# Tuning a minibinder against TusB

The target was sulfurtransferase complex subunit TusB, from Oceanospirillales.

Target sequence: MLHIINKSLTSSDALKRCLALTQPGAALLLIEDAVYNCIPNSPGYELLLQHSEAVSLYALTEDLEARGLERLVADPFQRVDYPGFVTLTEQHSKSLSWG

Starting minibinder: DIEEIEEEYEKEKKKLRKKGIKIVAKYRARKKAAGADGDDDDAAAVRAEIHKAVMAYVRQMDILSEYYEEMLAEARARQQ

Every structure and binding outcome here comes from prediction, with nothing measured in the lab.

## Trial 1: Arg17Lys and His51Arg

These mutations left the modelled interaction about as strong as before, so the starting design remained the incumbent. On the binder's first helix, Lys17 leaned on target Glu90 as arginine had. On its second, Arg51 traded histidine's hydrogen bonds to target Glu32 and Tyr82 for a salt bridge with Asp63, apparently an even exchange.

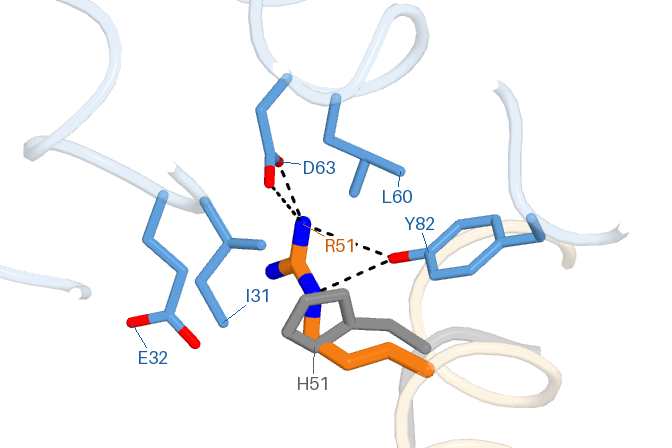
His51Arg near target Glu32, Asp63 and Tyr82, with the old side chain gray, the new one orange and target residues blue. Only one of the repeated predictions is pictured each time, with dashes for its possible hydrogen bonds; the text goes by what most predictions agree on, which may be fewer bonds.

## Trial 2: Ile50Phe and Val54Leu

The modelled interaction weakened with this second-helix pair. Phe50 still met target Tyr82, but Leu54 lost valine's contact with Val86, and binder Met55 and Val58 slipped off target Phe85 and Thr89, respectively. The extra bulk may have propped the helix away from this largely hydrophobic surface.

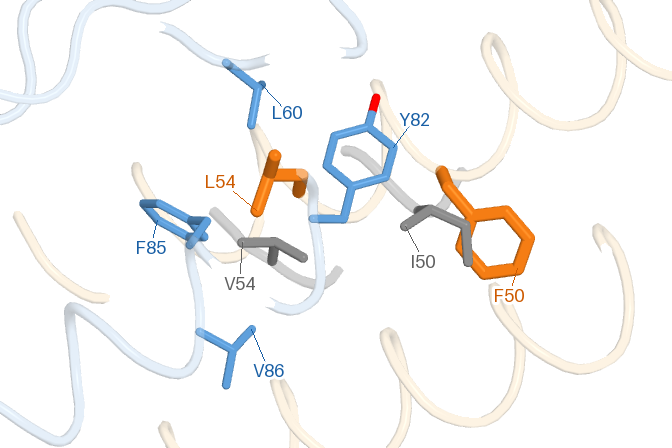
Ile50Phe and Val54Leu beside target Tyr82, Phe85 and Val86.

## Trial 3: Tyr57Lys

Tyr57Lys made little difference to the modelled interaction. The second-helix tyrosine had rested against target Val86 and Thr89 and hydrogen-bonded to Glu90. Lysine hydrogen-bonded to Thr89 and formed a salt bridge with Glu90, perhaps offsetting the packing lost there and at binder Val54 and Val58.

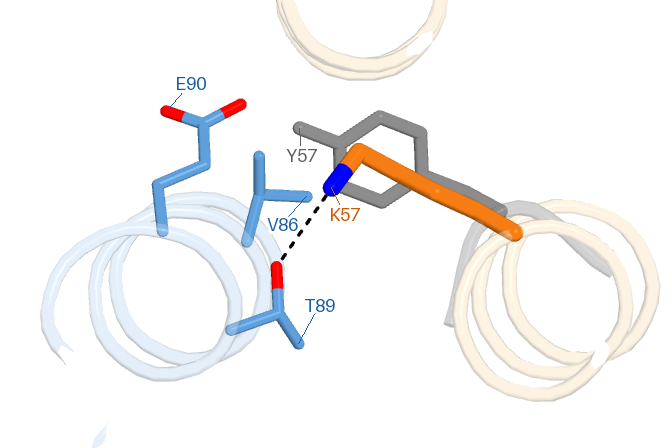
Tyr57Lys with target Val86, Thr89 and Glu90.

## Trial 4: Arg28Asp and Asp42Ala

Together these gave a weaker modelled interaction. Binder residue 28 only grazed target Pro83 in either form, and residue 42 had no consistent partner. Binder Val54 and Val58 lost some packing, but the mutated residues' own contacts do not explain why.

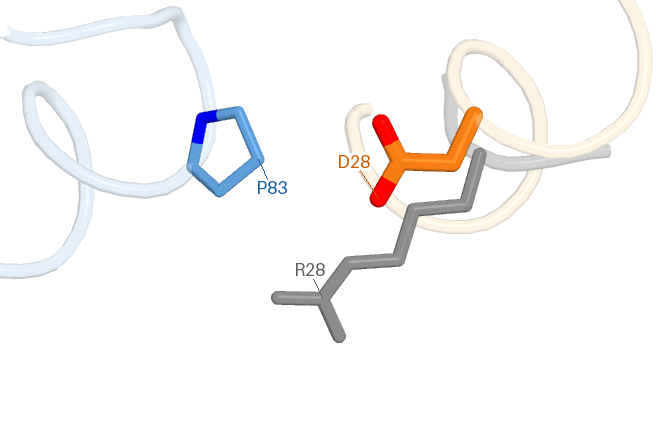
Arg28Asp near target Pro83.

## Trial 5: Val24Phe

With Val24Phe, the modelled interaction became far weaker, and the binder could not be placed reliably. Valine on the first helix had nestled against target Pro83 and Val86. A phenyl ring was probably too large for that space.

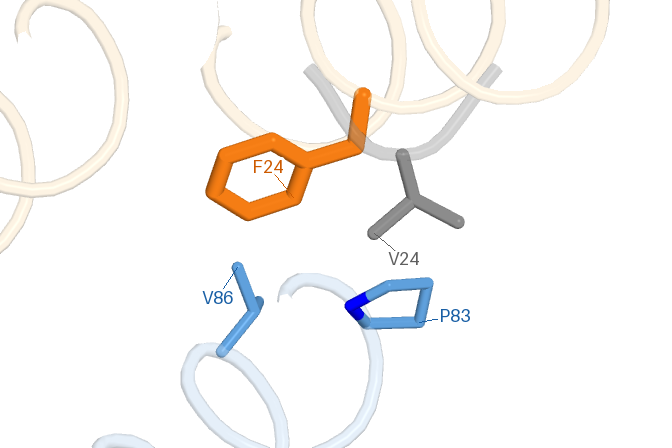
Val24Phe laid onto the earlier design's pose, beside target Pro83 and Val86.

## Trial 6: His51Gly and Asp62Asn

This pair strengthened the modelled interaction and became the incumbent. Gly51 gave up histidine's hydrogen bonds to target Glu32 and Tyr82, suggesting they were dispensable. Asn62 kept a hydrogen bond to the backbone of target Ser95 while shedding aspartate's charge, and binder Arg47 and Tyr57 gained packing against target Ala66 and Glu90, respectively. Either mutation could have been responsible.

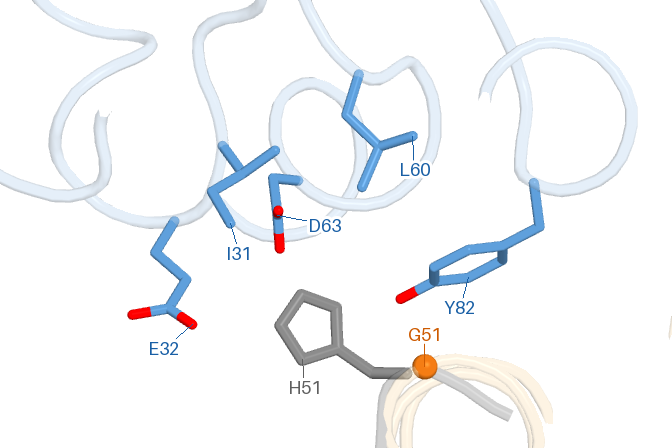
His51Gly with target Glu32 and Tyr82 nearby.

## Trial 7: Tyr27Glu and Val54Thr

The modelled interaction was far weaker after these mutations. Binder Tyr27 had hydrogen-bonded to target Glu62 and lain against Tyr82 and Pro83, whereas glutamate put a negative charge beside Glu62. The more polar Thr54 lost target Phe85 and Val86, and binder Arg47 lost its packing too. Charge repulsion and poorer hydrophobic contact probably both contributed.

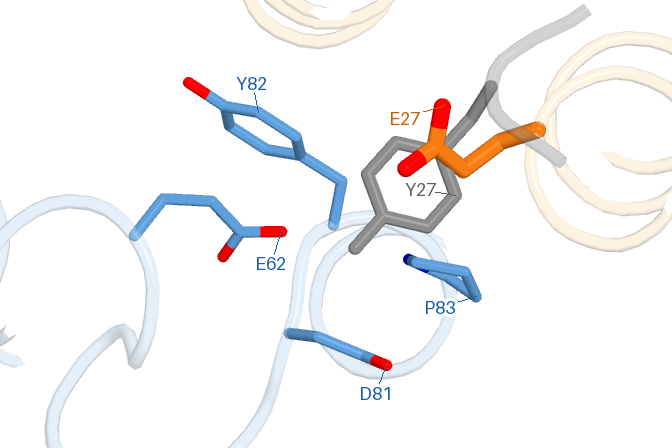
Tyr27Glu among target Glu62, Tyr82 and Pro83.

## Trial 8: Arg47Glu and Asn62Met

These second-helix mutations sharply weakened the modelled interaction. Arginine had lain along target Glu62, Ala66 and Tyr82; Glu47 faced like charges at Glu62 and Glu65. Met62 touched the target strand from Ser95 to Ser97, but its side chain could not make the backbone hydrogen bond. Either change might have been costly.

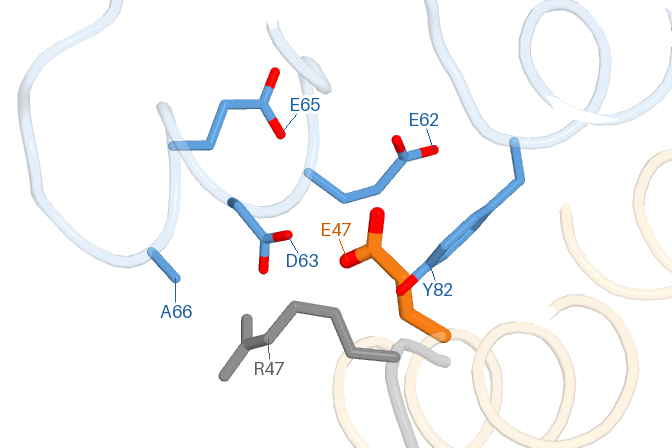
Arg47Glu facing target Glu62, Glu65, Ala66 and Tyr82.

## Trial 9: Tyr27Ile and Asn62His

A far weaker modelled interaction followed, with no trustworthy placement of the binder. Isoleucine lacks the hydroxyl that binder Tyr27 offered target Glu62, and histidine may have fitted poorly against target Ser95. Without a dependable structure, both explanations were tentative.

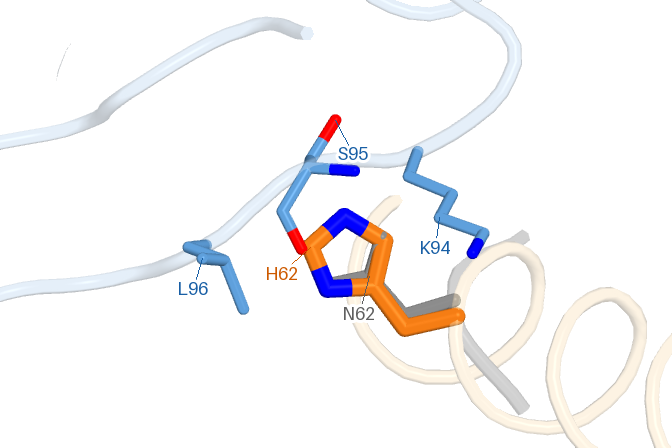
Asn62His laid onto the earlier design's pose, near target Lys94, Ser95 and Leu96.

## Trial 10: Arg47Lys and Glu69Lys

Introducing these lysines made the modelled interaction much weaker and left the binding position uncertain. Lys47 kept the positive charge but lacked arginine's broad, flat tip, which may have helped packing around target Glu62 and Tyr82. Binder Glu69 had only brushed target Lys94, yet reversing its charge could have introduced repulsion.

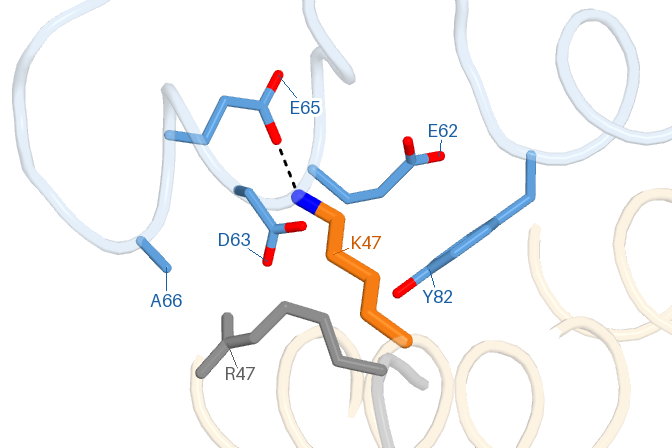
Arg47Lys with target Glu62, Ala66 and Tyr82.

## Trial 11: Met61Trp

The modelled interaction grew stronger with Met61Trp, which was carried forward. On the binder's second helix, methionine had touched only target Thr89, while tryptophan also reached Glu90. Its broad ring probably covered the end of that target helix more fully, outweighing the loss of packing between binder Arg47 and target Tyr82.

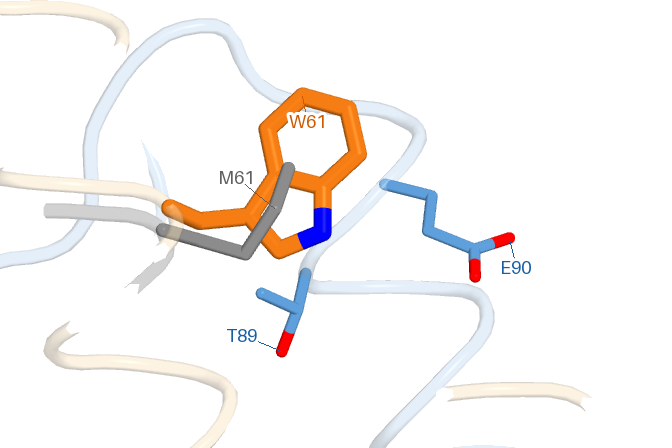
Met61Trp against target Thr89 and Glu90.

## Trial 12: Gly35Arg and Ile50Thr

These mutations produced a stronger modelled interaction and a new incumbent. Binder residue 35 made no lasting target contact in either form, and the smaller Thr50 still met target Tyr82. Elsewhere, binder Arg28 settled against target Pro83, Trp61 reached Ser93, and Glu69 formed a salt bridge with Lys94. The binder may have seated better, though neither mutation was tested alone.

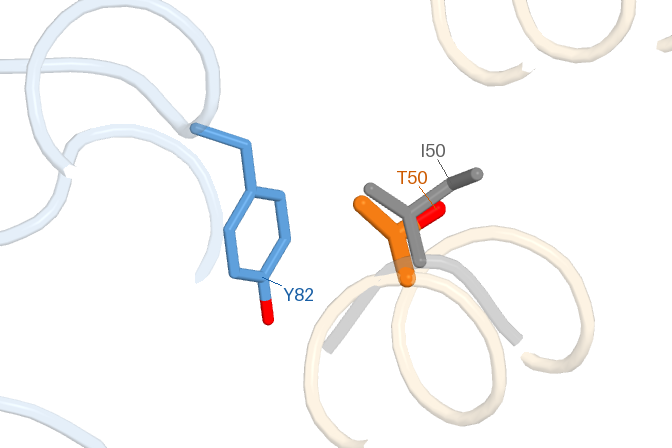
Ile50Thr beside target Tyr82.

## Trial 13: Ile23Leu

Ile23Leu left the modelled interaction essentially unchanged and was not kept. Both side chains merely skimmed target Val86 from the first helix. Binder Trp61 exchanged its contact with target Ser93 for hydrogen bonds to the backbone of Thr89 and His92, and the salt bridge to target Lys94 disappeared without evident cost.

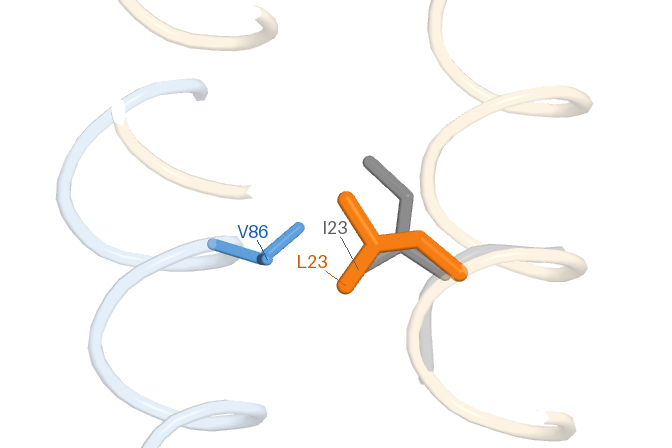
Ile23Leu near target Val86.

## Trial 14: Tyr27Glu and Ser65Lys

This combination greatly weakened the modelled interaction. Binder Glu27 again sat near the like charge of target Glu62, and all of tyrosine's packing was gone. Lys65 replaced serine's hydrogen bond to the backbone of target Ser93 with bonds to the backbone of Thr89 and His92. Tyr27Glu, shared with trial 7, was the likelier cause.

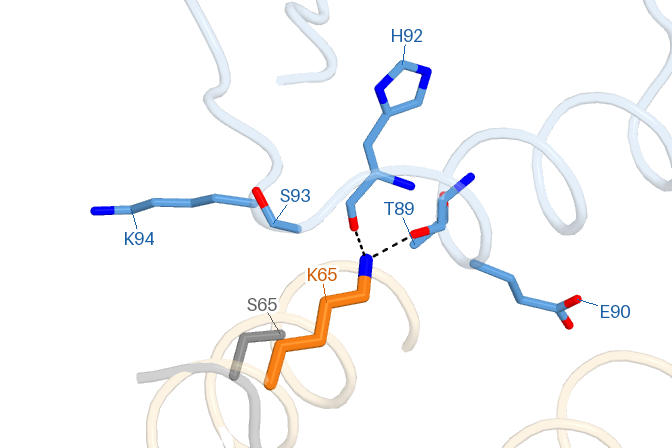
Ser65Lys with target Thr89, His92 and Ser93.

## Trial 15: Tyr27Arg and Arg28Ser

The modelled interaction became far weaker with this first-helix pair. Arg27 formed a salt bridge with target Glu62 but lost tyrosine's packing against Glu62, Tyr82 and Pro83, while Ser28 also let go of Pro83. Complementary charge was apparently no substitute for covering that surface.

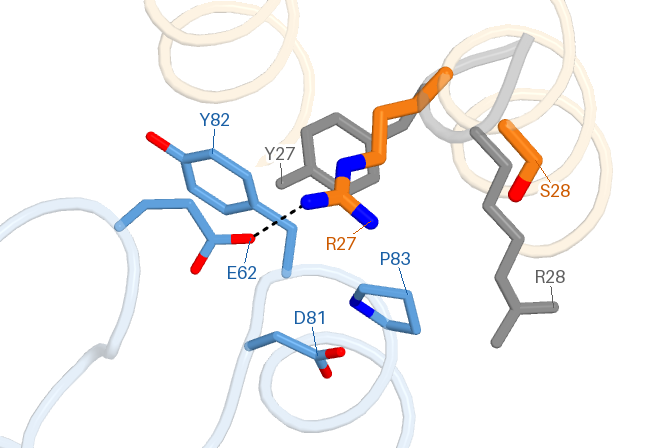
Tyr27Arg and Arg28Ser near target Glu62, Tyr82 and Pro83.

## Trial 16: Arg28Leu and Tyr57Phe

Here the modelled interaction held about level, and the incumbent stayed. Binder Leu28 made only glancing contact with target Pro83. Phe57 lost the hydrogen bond to target Glu90 but kept the packing against Val86, Thr89 and Glu90. Neither Arg28 nor the Tyr57 hydroxyl seemed essential, which pointed toward Tyr27 as the main loss in trial 15.

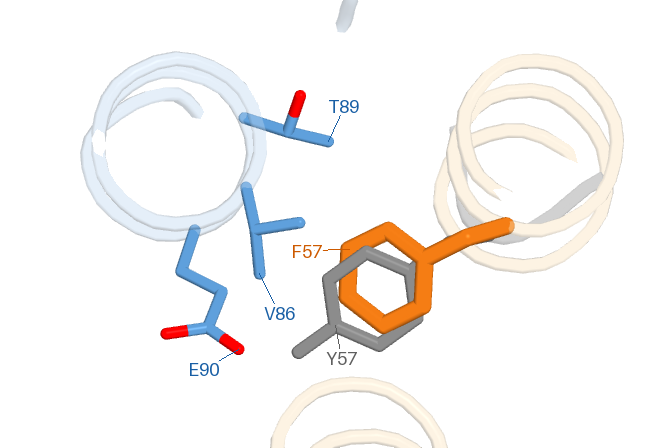
Tyr57Phe against target Val86, Thr89 and Glu90.

## Trial 17: Arg17Lys and Met55Pro

These mutations weakened the modelled interaction. Binder Lys17 kept its contact with target Glu90, but Pro55 lost methionine's contact with Phe85. Proline also disrupts a helix's backbone hydrogen bonding, making it the likelier cause, especially since Arg17Lys had been tolerated in trial 1.

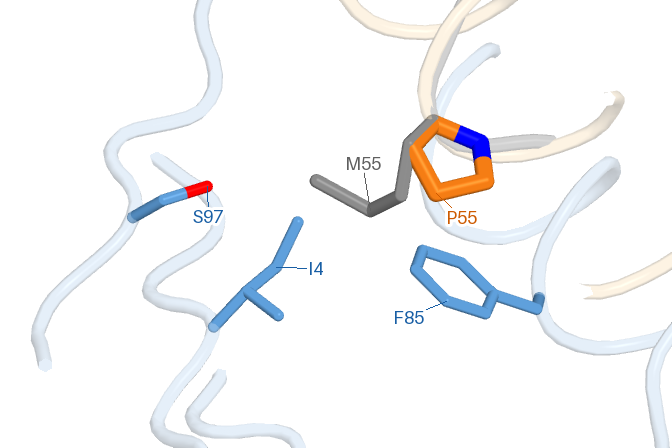
Met55Pro near target Ile4, Phe85 and Ser97.

## Trial 18: Asp41Glu and Trp61Met

A much weaker modelled interaction resulted from this pair. Binder residue 41 had no regular target partner before or after. Met61 lost tryptophan's contacts with target Thr89, Glu90 and Ser93, and binder Tyr57, a helical turn away, lost its packing as well. Together with trial 11, this suggested that the tryptophan anchored this region.

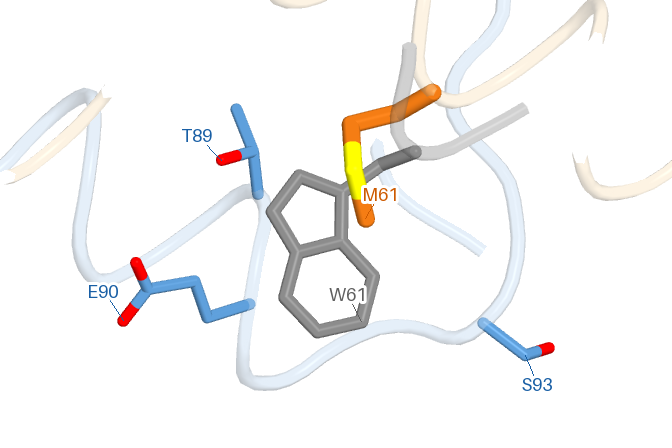
Trp61Met with target Thr89, Glu90 and Ser93.

## Trial 19: Gly20Ala and Tyr57Ala

The two alanines left the modelled interaction far weaker. Binder Ala20 gained packing against target Val86, but Ala57 no longer reached Val86, Thr89 or Glu90. Since lysine and phenylalanine had been tolerated at 57, lost reach was a plausible cause, though crowding by Ala20 could not be excluded.

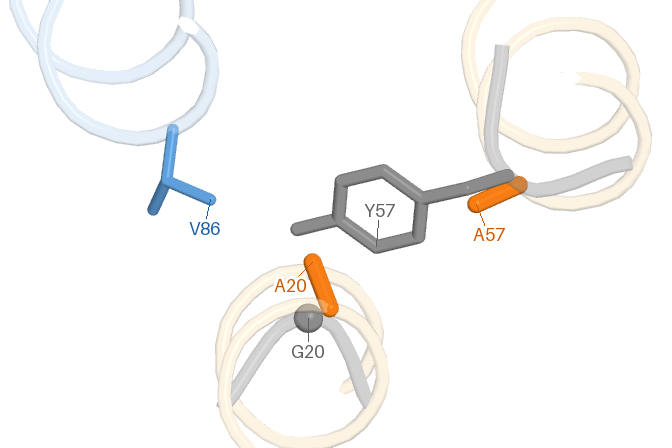
Gly20Ala and Tyr57Ala near target Val86, with the old binder laid onto the new pose.

## The final design

The best design came from trial 12 and carried Gly35Arg, Ile50Thr, His51Gly, Met61Trp and Asp62Asn. Its modelled interaction was far stronger than the starting design's, and its interface was predicted with confidence.

Final sequence: DIEEIEEEYEKEKKKLRKKGIKIVAKYRARKKAARADGDDDDAAAVRAETGKAVMAYVRQWNILSEYYEEMLAEARARQQ

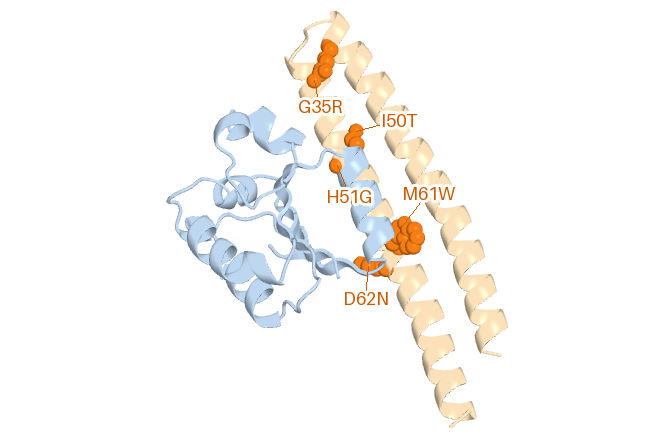
The final complex, with the target pale blue, the binder pale orange and side chains that differ from the start as orange spheres.

## What TusB wants from a binder

The predictions favored close coverage of the target helix running from Tyr82 to Glu90. On the binder, that meant compact valines at 24 and 54, supported by Met55 and Val58 against target Phe85. Position 57 appeared to need a long or aromatic side chain, and tryptophan at 61 gave the only predicted gain traceable to a single mutation.

Around target Glu62 and Tyr82, the models favored binder Tyr27 and Arg47, although every replacement there came with a second mutation. Small residues were accommodated at binder positions 50 and 51. At the other end of the interface, the favored design used Asn62 and Ser65 to hydrogen-bond to the target backbone at Ser95 and Ser93, with Glu69 near target Lys94.

The predictions argued against acidic side chains facing target Glu62, extra bulk at binder position 24 and probably 50 or 54, proline within the second helix, and trading aromatic packing at 27 for a salt bridge.